# Tuning a minibinder against an HD domain-containing protein

The target is an HD domain-containing protein from Gemmataceae.

Target sequence: MLPPNLDTIEQLFTQHGSGAYHGEAVSQLEHALQAAWAAEREGQSVEVVAAALLHDIGHMLADAGELAHLEGRNDFHEEAGANWLRLLFPPSVTEPVRLHVEAKRYLVATDPVYAAKLSPASIQSLELQGGPMSAAECEAFRQNPHFQSAVALRHGDEAAKIPGLRTPDFAHFRRYLTGLIRPQPPAGTIA

Starting binder: MTISELLSDPELRKKVAELMEEALKNGGSIISVWEELRDLKGNISIDTLRRIVERKIKEAKEKQ

Every structure and every change in binding described here is computed, not measured.

## Around the target's Ile123 and Ala135

The first candidate changes the binder's Leu7 to Asn, Ser8 to Met and Ile31 to Met. Leu7 rests on target Ile123, which Ser8 grazes, and Ile31 meets target Thr110, Ala135 and Cys138. Is predicted binding weaker or stronger?

Result: Weaker. No reliable pose emerges, so the cause is uncertain, though polar Asn may suit the greasy Ile123 poorly.

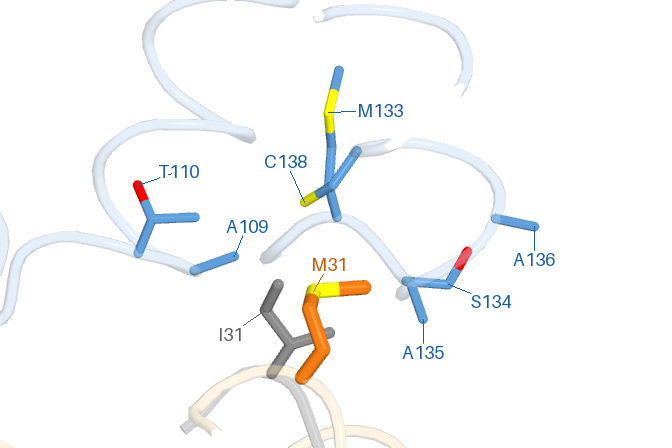
Ile31 to Met overlaid on the earlier pose, with the old side chain gray, the new one orange, and target residues including Thr110, Ala135 and Cys138 blue. Here and below, any dashes link polar atoms that lie close in one sampled model; some don't hold up in repeat predictions, and the text doesn't count them.

Is it bad news for predicted binding if the same residues change differently: Leu7 to Glu, Ser8 to Ile and Ile31 to Leu?

Result: Yes, it is bad news. The placement is again uncertain. A charge beside target Ile123 is one plausible cost.

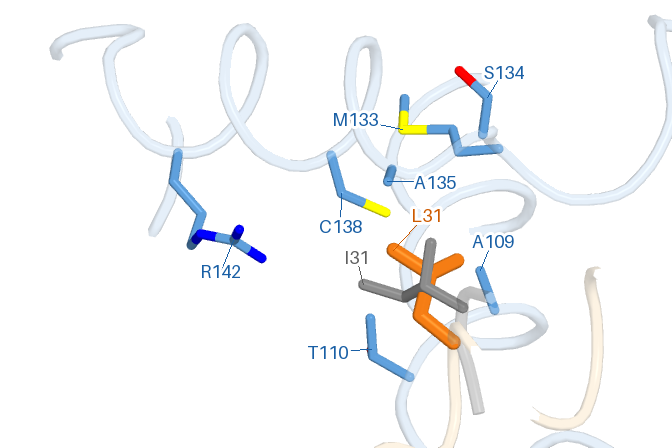
Ile31 to Leu near target Thr110, Ala135 and Cys138.

Leaving Leu7 alone, is the binder predicted to attach better after Ser8 to Glu and Ile31 to Trp?

Result: No, it attaches less well, without a dependable pose. Trp may be too bulky here, although Glu8 could share the blame.

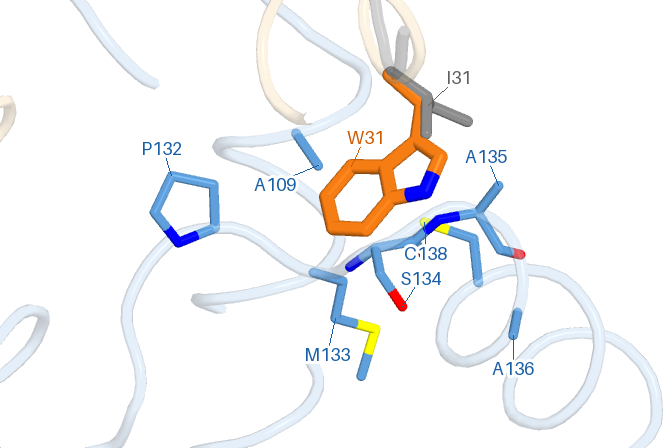
Ile31 to Trp overlaid on the earlier pose, near target Ala109, Ala135 and Cys138.

Ile30, next to Ile31 in the binder's third helix, lies against target Ala109, Thr110 and Pro112. What is the predicted verdict on Ile30 to Pro with Ile31 to Val?

Result: Favorable, with much stronger binding, and this becomes the current lead. Pro30 only brushes those residues, while Val31 keeps the old contacts and adds target Ala109 and Ser134. Smaller side chains may let the helix settle closer.

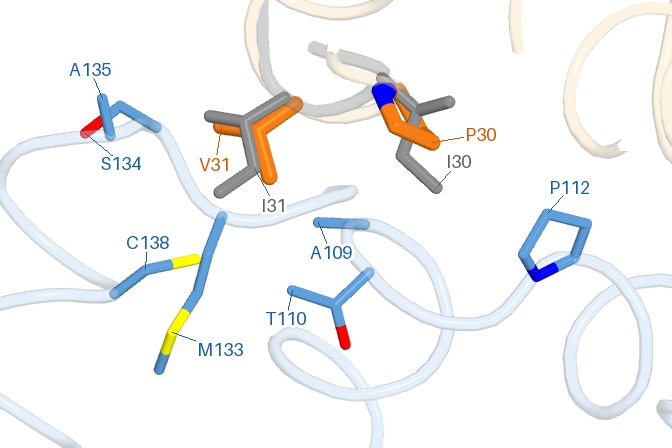
Ile30 to Pro and Ile31 to Val beside target Ala109, Thr110, Ser134 and Ala135.

## Around the target's Val108, Pro112 and Ala116

The binder's Leu24 touches target Pro112. Its Trp34 hydrogen-bonds to the backbone of target Val108 and covers Ala109 and Pro132. Is it true that Leu24 to Glu with Trp34 to Ile is predicted to bind more poorly than the current lead?

Result: Yes, far more poorly, and no credible pose is found. Ile lacks Trp's broad ring and hydrogen-bond donor, a likely reason.

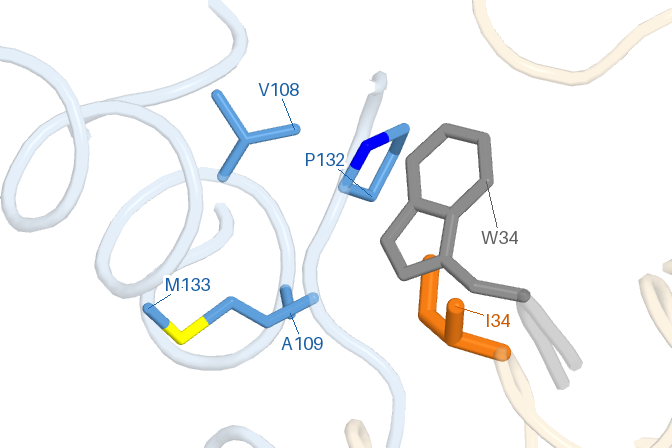
Trp34 to Ile near target Val108, Ala109 and Pro132.

In the binder's second helix, Ala17 touches target Ala116 and Glu21 touches target Pro112. Does Ala17 to Val with Glu21 to Met strengthen predicted binding?

Result: Yes, and both are carried forward. Val17 reaches Pro112 as well as Ala116, and Met21 stays on Pro112, probably covering this nonpolar patch better. New hydrogen bonds join Arg13 to the backbone of target Leu118, and Val31's backbone to that of target Ala109.

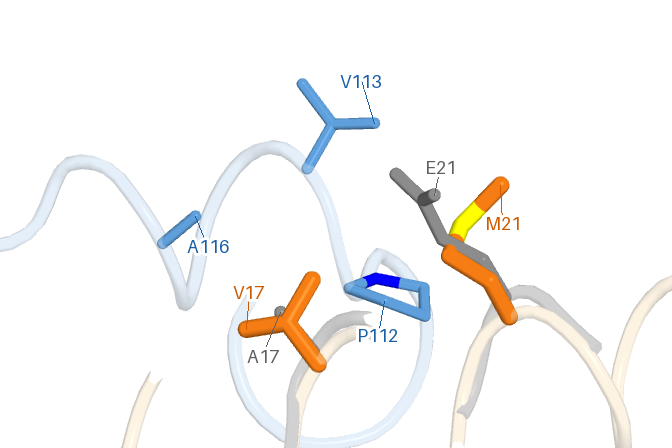
Ala17 to Val and Glu21 to Met beside target Pro112 and Ala116.

The next candidate changes Arg13 to Gln, Met21 to Ala and Arg38 to Glu. Arg13 and Met21 make the contacts just described. Arg38 bonds to the backbone of target Gly130 and leans on Pro132, near the like-charged Arg105. Is predicted binding weaker or stronger?

Result: Much weaker. Gln13 bonds to the backbone of target Ala115 instead, and Ala21 still touches Pro112. Glu38 barely reaches the target, and Ile3 leaves target Pro132. Losing Arg38's backbone bond may matter, since Glu cannot donate one in its place.

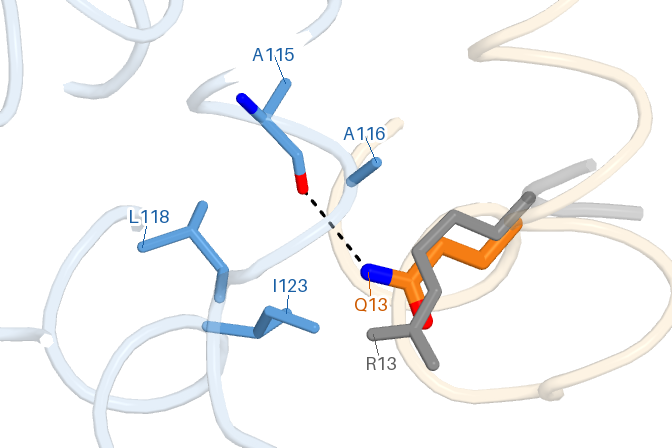
Arg13 to Gln near target Ala115, Ala116 and Leu118.

## Around the target's Glu127 and its neighbors

Ser4, in the binder's first helix, skims target Ile123 and Glu127. Lys15 has no lasting contact, and Leu24 touches target Pro112. Are Ser4 to Ala, Lys15 to Leu and Leu24 to Lys bad news for predicted binding?

Result: No, they are good news, and all three join the current lead. Ala4 sits on Ile123, the backbones of Ile3 and Ala4 bond to Glu127, and Thr2 touches it too. Lys24 still meets Pro112 and Leu15 makes no steady contact. Better seating of the first helix probably outweighs a few contacts lost by Val31 and Glu35.

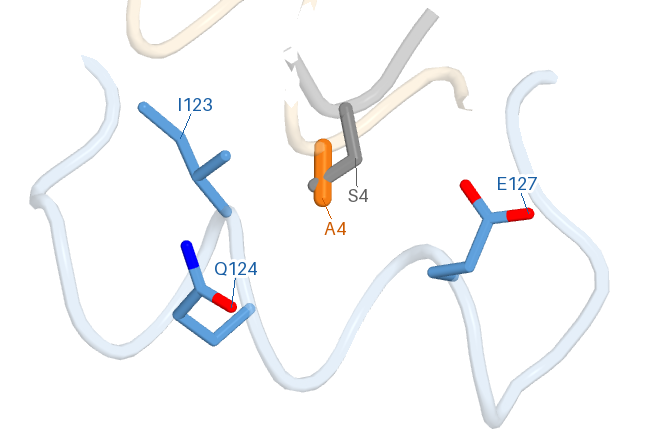
Ser4 to Ala beside target Ile123 and Glu127.

Ala4 and Leu7 now both rest on target Ile123. Is the binder predicted to attach better after Ala4 to Ser and Leu7 to Val?

Result: No, it attaches far less well. Ser4 touches Glu127 and Val7 shifts to target Pro132, so both leave Ile123. The backbone bonds to Glu127 disappear, suggesting that the helix has slipped.

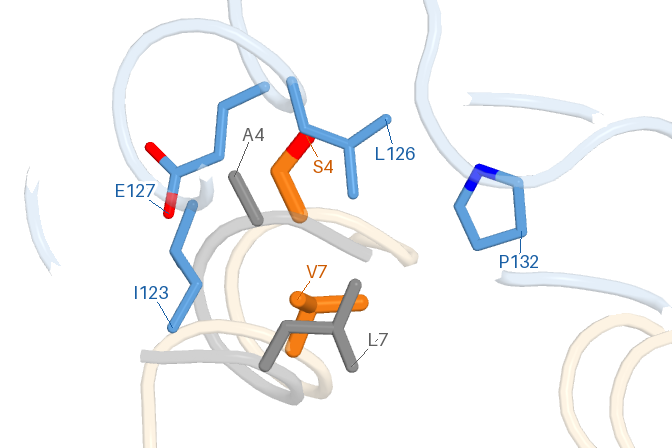
Ala4 to Ser and Leu7 to Val near target Ile123, Glu127 and Pro132, with the old binder overlaid on the new pose.

## Across the target's face, from Ala109 to Ala135

The binder's Val17 nestles against target Pro112, Ala115 and Ala116, while its Glu35 bonds to the backbone of target Ala135. What is the predicted verdict on Val17 to Glu with Glu35 to Leu?

Result: Unfavorable, with much weaker binding and no trustworthy pose. Burying a charge on that nonpolar patch is probably costly.

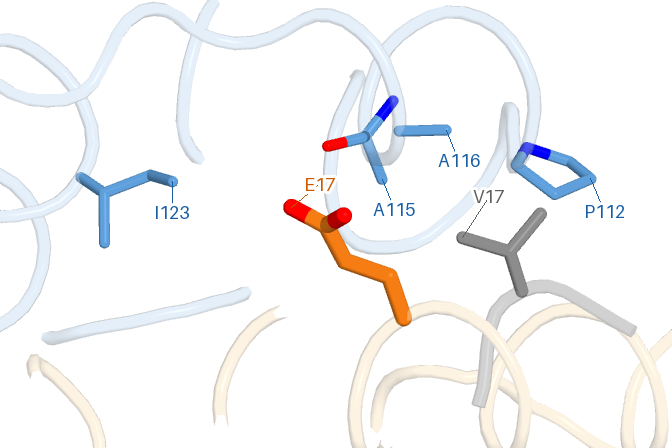
Val17 to Glu near target Pro112, Ala115 and Ala116.

Ala4 holds target Ile123 and Glu127. Val31 bonds to the backbone of target Ala109 and fits against Ala109, Ser134 and Ala135. Is Ala4 to Val with Val31 to Phe predicted to bind more poorly than the current lead?

Result: Yes, far more poorly. Val4 touches both partners but loses the bond to Glu127. Phe31 keeps its backbone bond but leaves Ser134, and Glu35's bond goes too. Extra bulk at either site may push the binder out of place.

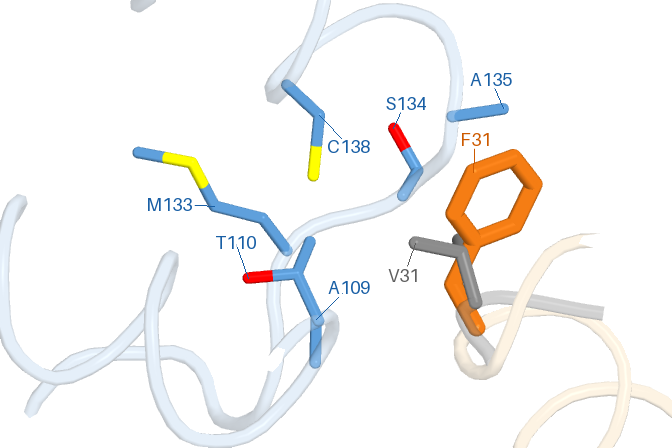
Val31 to Phe beside target Ala109, Ser134 and Ala135.

The binder's Leu7 lies on target Ile123, and its Met20 on target Pro112 and Ala115. Does Leu7 to Arg with Met20 to Glu strengthen predicted binding?

Result: No, binding gets much weaker, and the pose is unresolved. Both substitutions put charges on nonpolar surfaces, the likely problem.

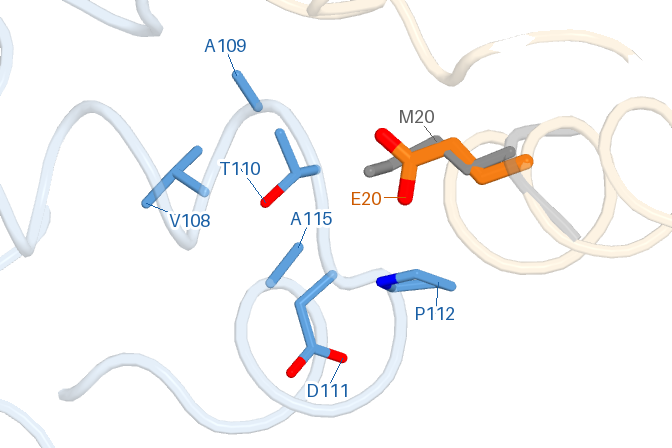
Met20 to Glu overlaid on the earlier pose, near target Pro112 and Ala115.

Arg13 now bonds to the backbone of target Ala115, Ala116 and Leu118, and Arg38 to that of target Pro132. With Arg13 to Val and Arg38 to Val, is predicted binding weaker or stronger?

Result: Much weaker. Val13 only grazes target Ile123, Val38 has no steady contact, and Thr2 and Ile3 let go of target Glu127. Short nonpolar side chains presumably cannot replace the arginines' long-reaching donors.

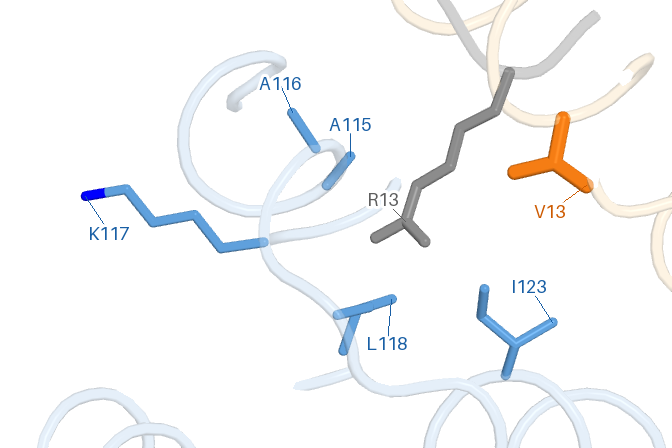
Arg13 to Val near target Ala115, Ala116, Leu118 and Ile123.

Met21 touches target Pro112, and Glu35 bonds to target Ala135. Is Met21 to Asp with Glu35 to Gln bad news for predicted binding?

Result: Neither good nor bad, and the current lead stays. Asp21 still touches Pro112, while Gln35 loses steady contact and Trp34 stops packing against target Val108. Both positions seem tolerant, hinting that Val17 mattered more than Met21 earlier.

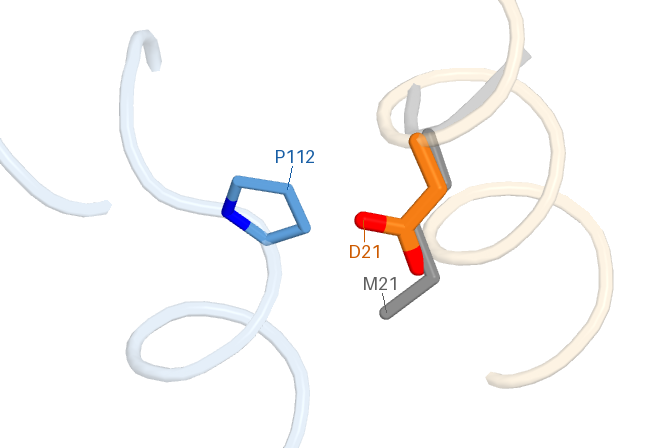
Met21 to Asp beside target Pro112.

The binder's Ile3 touches target Pro132 and bonds through its backbone to target Glu127, while Met20 covers target Pro112 and Ala115. Is attachment predicted to improve after Ile3 to Tyr and Met20 to Trp?

Result: No, it worsens greatly, with no convincing pose. Either large ring might crowd the interface.

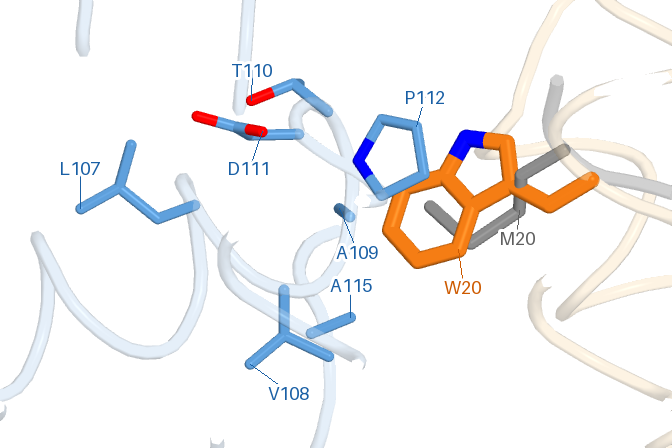
Met20 to Trp near target Val108, Pro112 and Ala115.

What is the predicted verdict on Arg13 to Tyr with Met20 to Lys, which replaces the side chain bonding to target Ala115, Ala116 and Leu118 and the one covering Pro112 and Ala115?

Result: Unfavorable, with much weaker binding and no settled pose. Tyr probably cannot reproduce Arg's bonds, and Lys brings charge to a nonpolar patch.

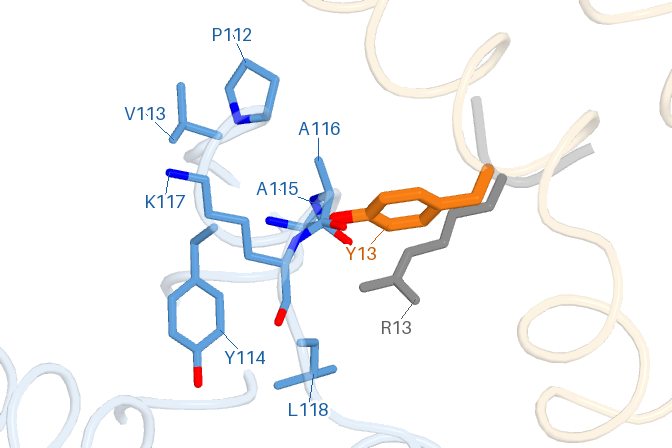
Arg13 to Tyr overlaid on the earlier pose, near target Ala115, Ala116 and Leu118.

Val17 spans target Pro112, Ala115 and Ala116, and Glu35 bonds to target Ala135. Is Val17 to Ala with Glu35 to Ala predicted to bind more poorly than the current lead?

Result: Yes, far more poorly. Ala17 loses Ala115, Ala35 has no lasting contact, and Arg13 loses its bonds to Ala115 and target Leu118. Since Glu35's bond proved dispensable in the Gln35 candidate, shrinking Val17 is the likelier cause.

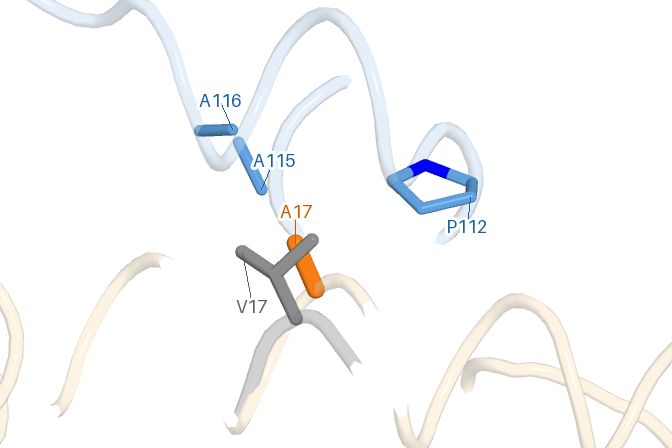
Val17 to Ala beside target Pro112, Ala115 and Ala116.

## The whole interface

The best design carries Ser4 to Ala, Lys15 to Leu, Ala17 to Val, Glu21 to Met, Leu24 to Lys, Ile30 to Pro and Ile31 to Val. It has a confidently modelled interface and is predicted to bind far better than the start.

Final binder: MTIAELLSDPELRKLVVELMMEAKKNGGSPVSVWEELRDLKGNISIDTLRRIVERKIKEAKEKQ

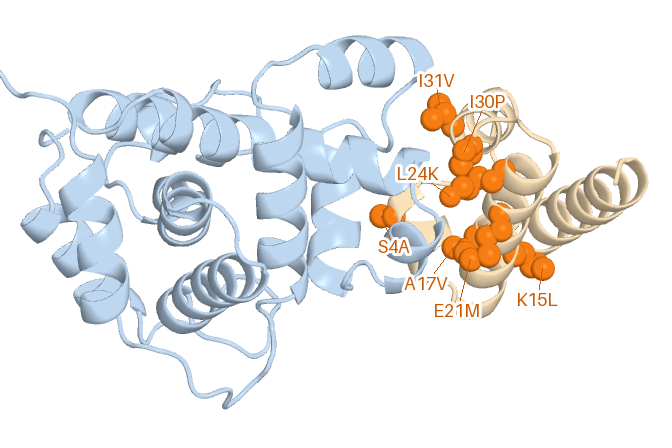
The final complex, with the target pale blue, the binder pale orange and the changed side chains as orange spheres.

Substitutions always came in groups, so the role of any one is inferred. The predictions favor closely fitted nonpolar side chains on the binder: Ala4 and Leu7 on target Ile123, Val17 and Met20 around target Pro112 and Ala115, and compact Pro30 and Val31 by target Ala109 and Thr110.

They also favor hydrogen bonds from the binder's Arg13, Trp34 and Arg38 to the target's backbone, and from the start of the binder's first helix to target Glu127. Binder positions 21 and 35 look more forgiving. The predictions argue against charges at binder positions 7, 17 and 20, bulky rings at 20 and 31, and shortening the two arginines or Trp34.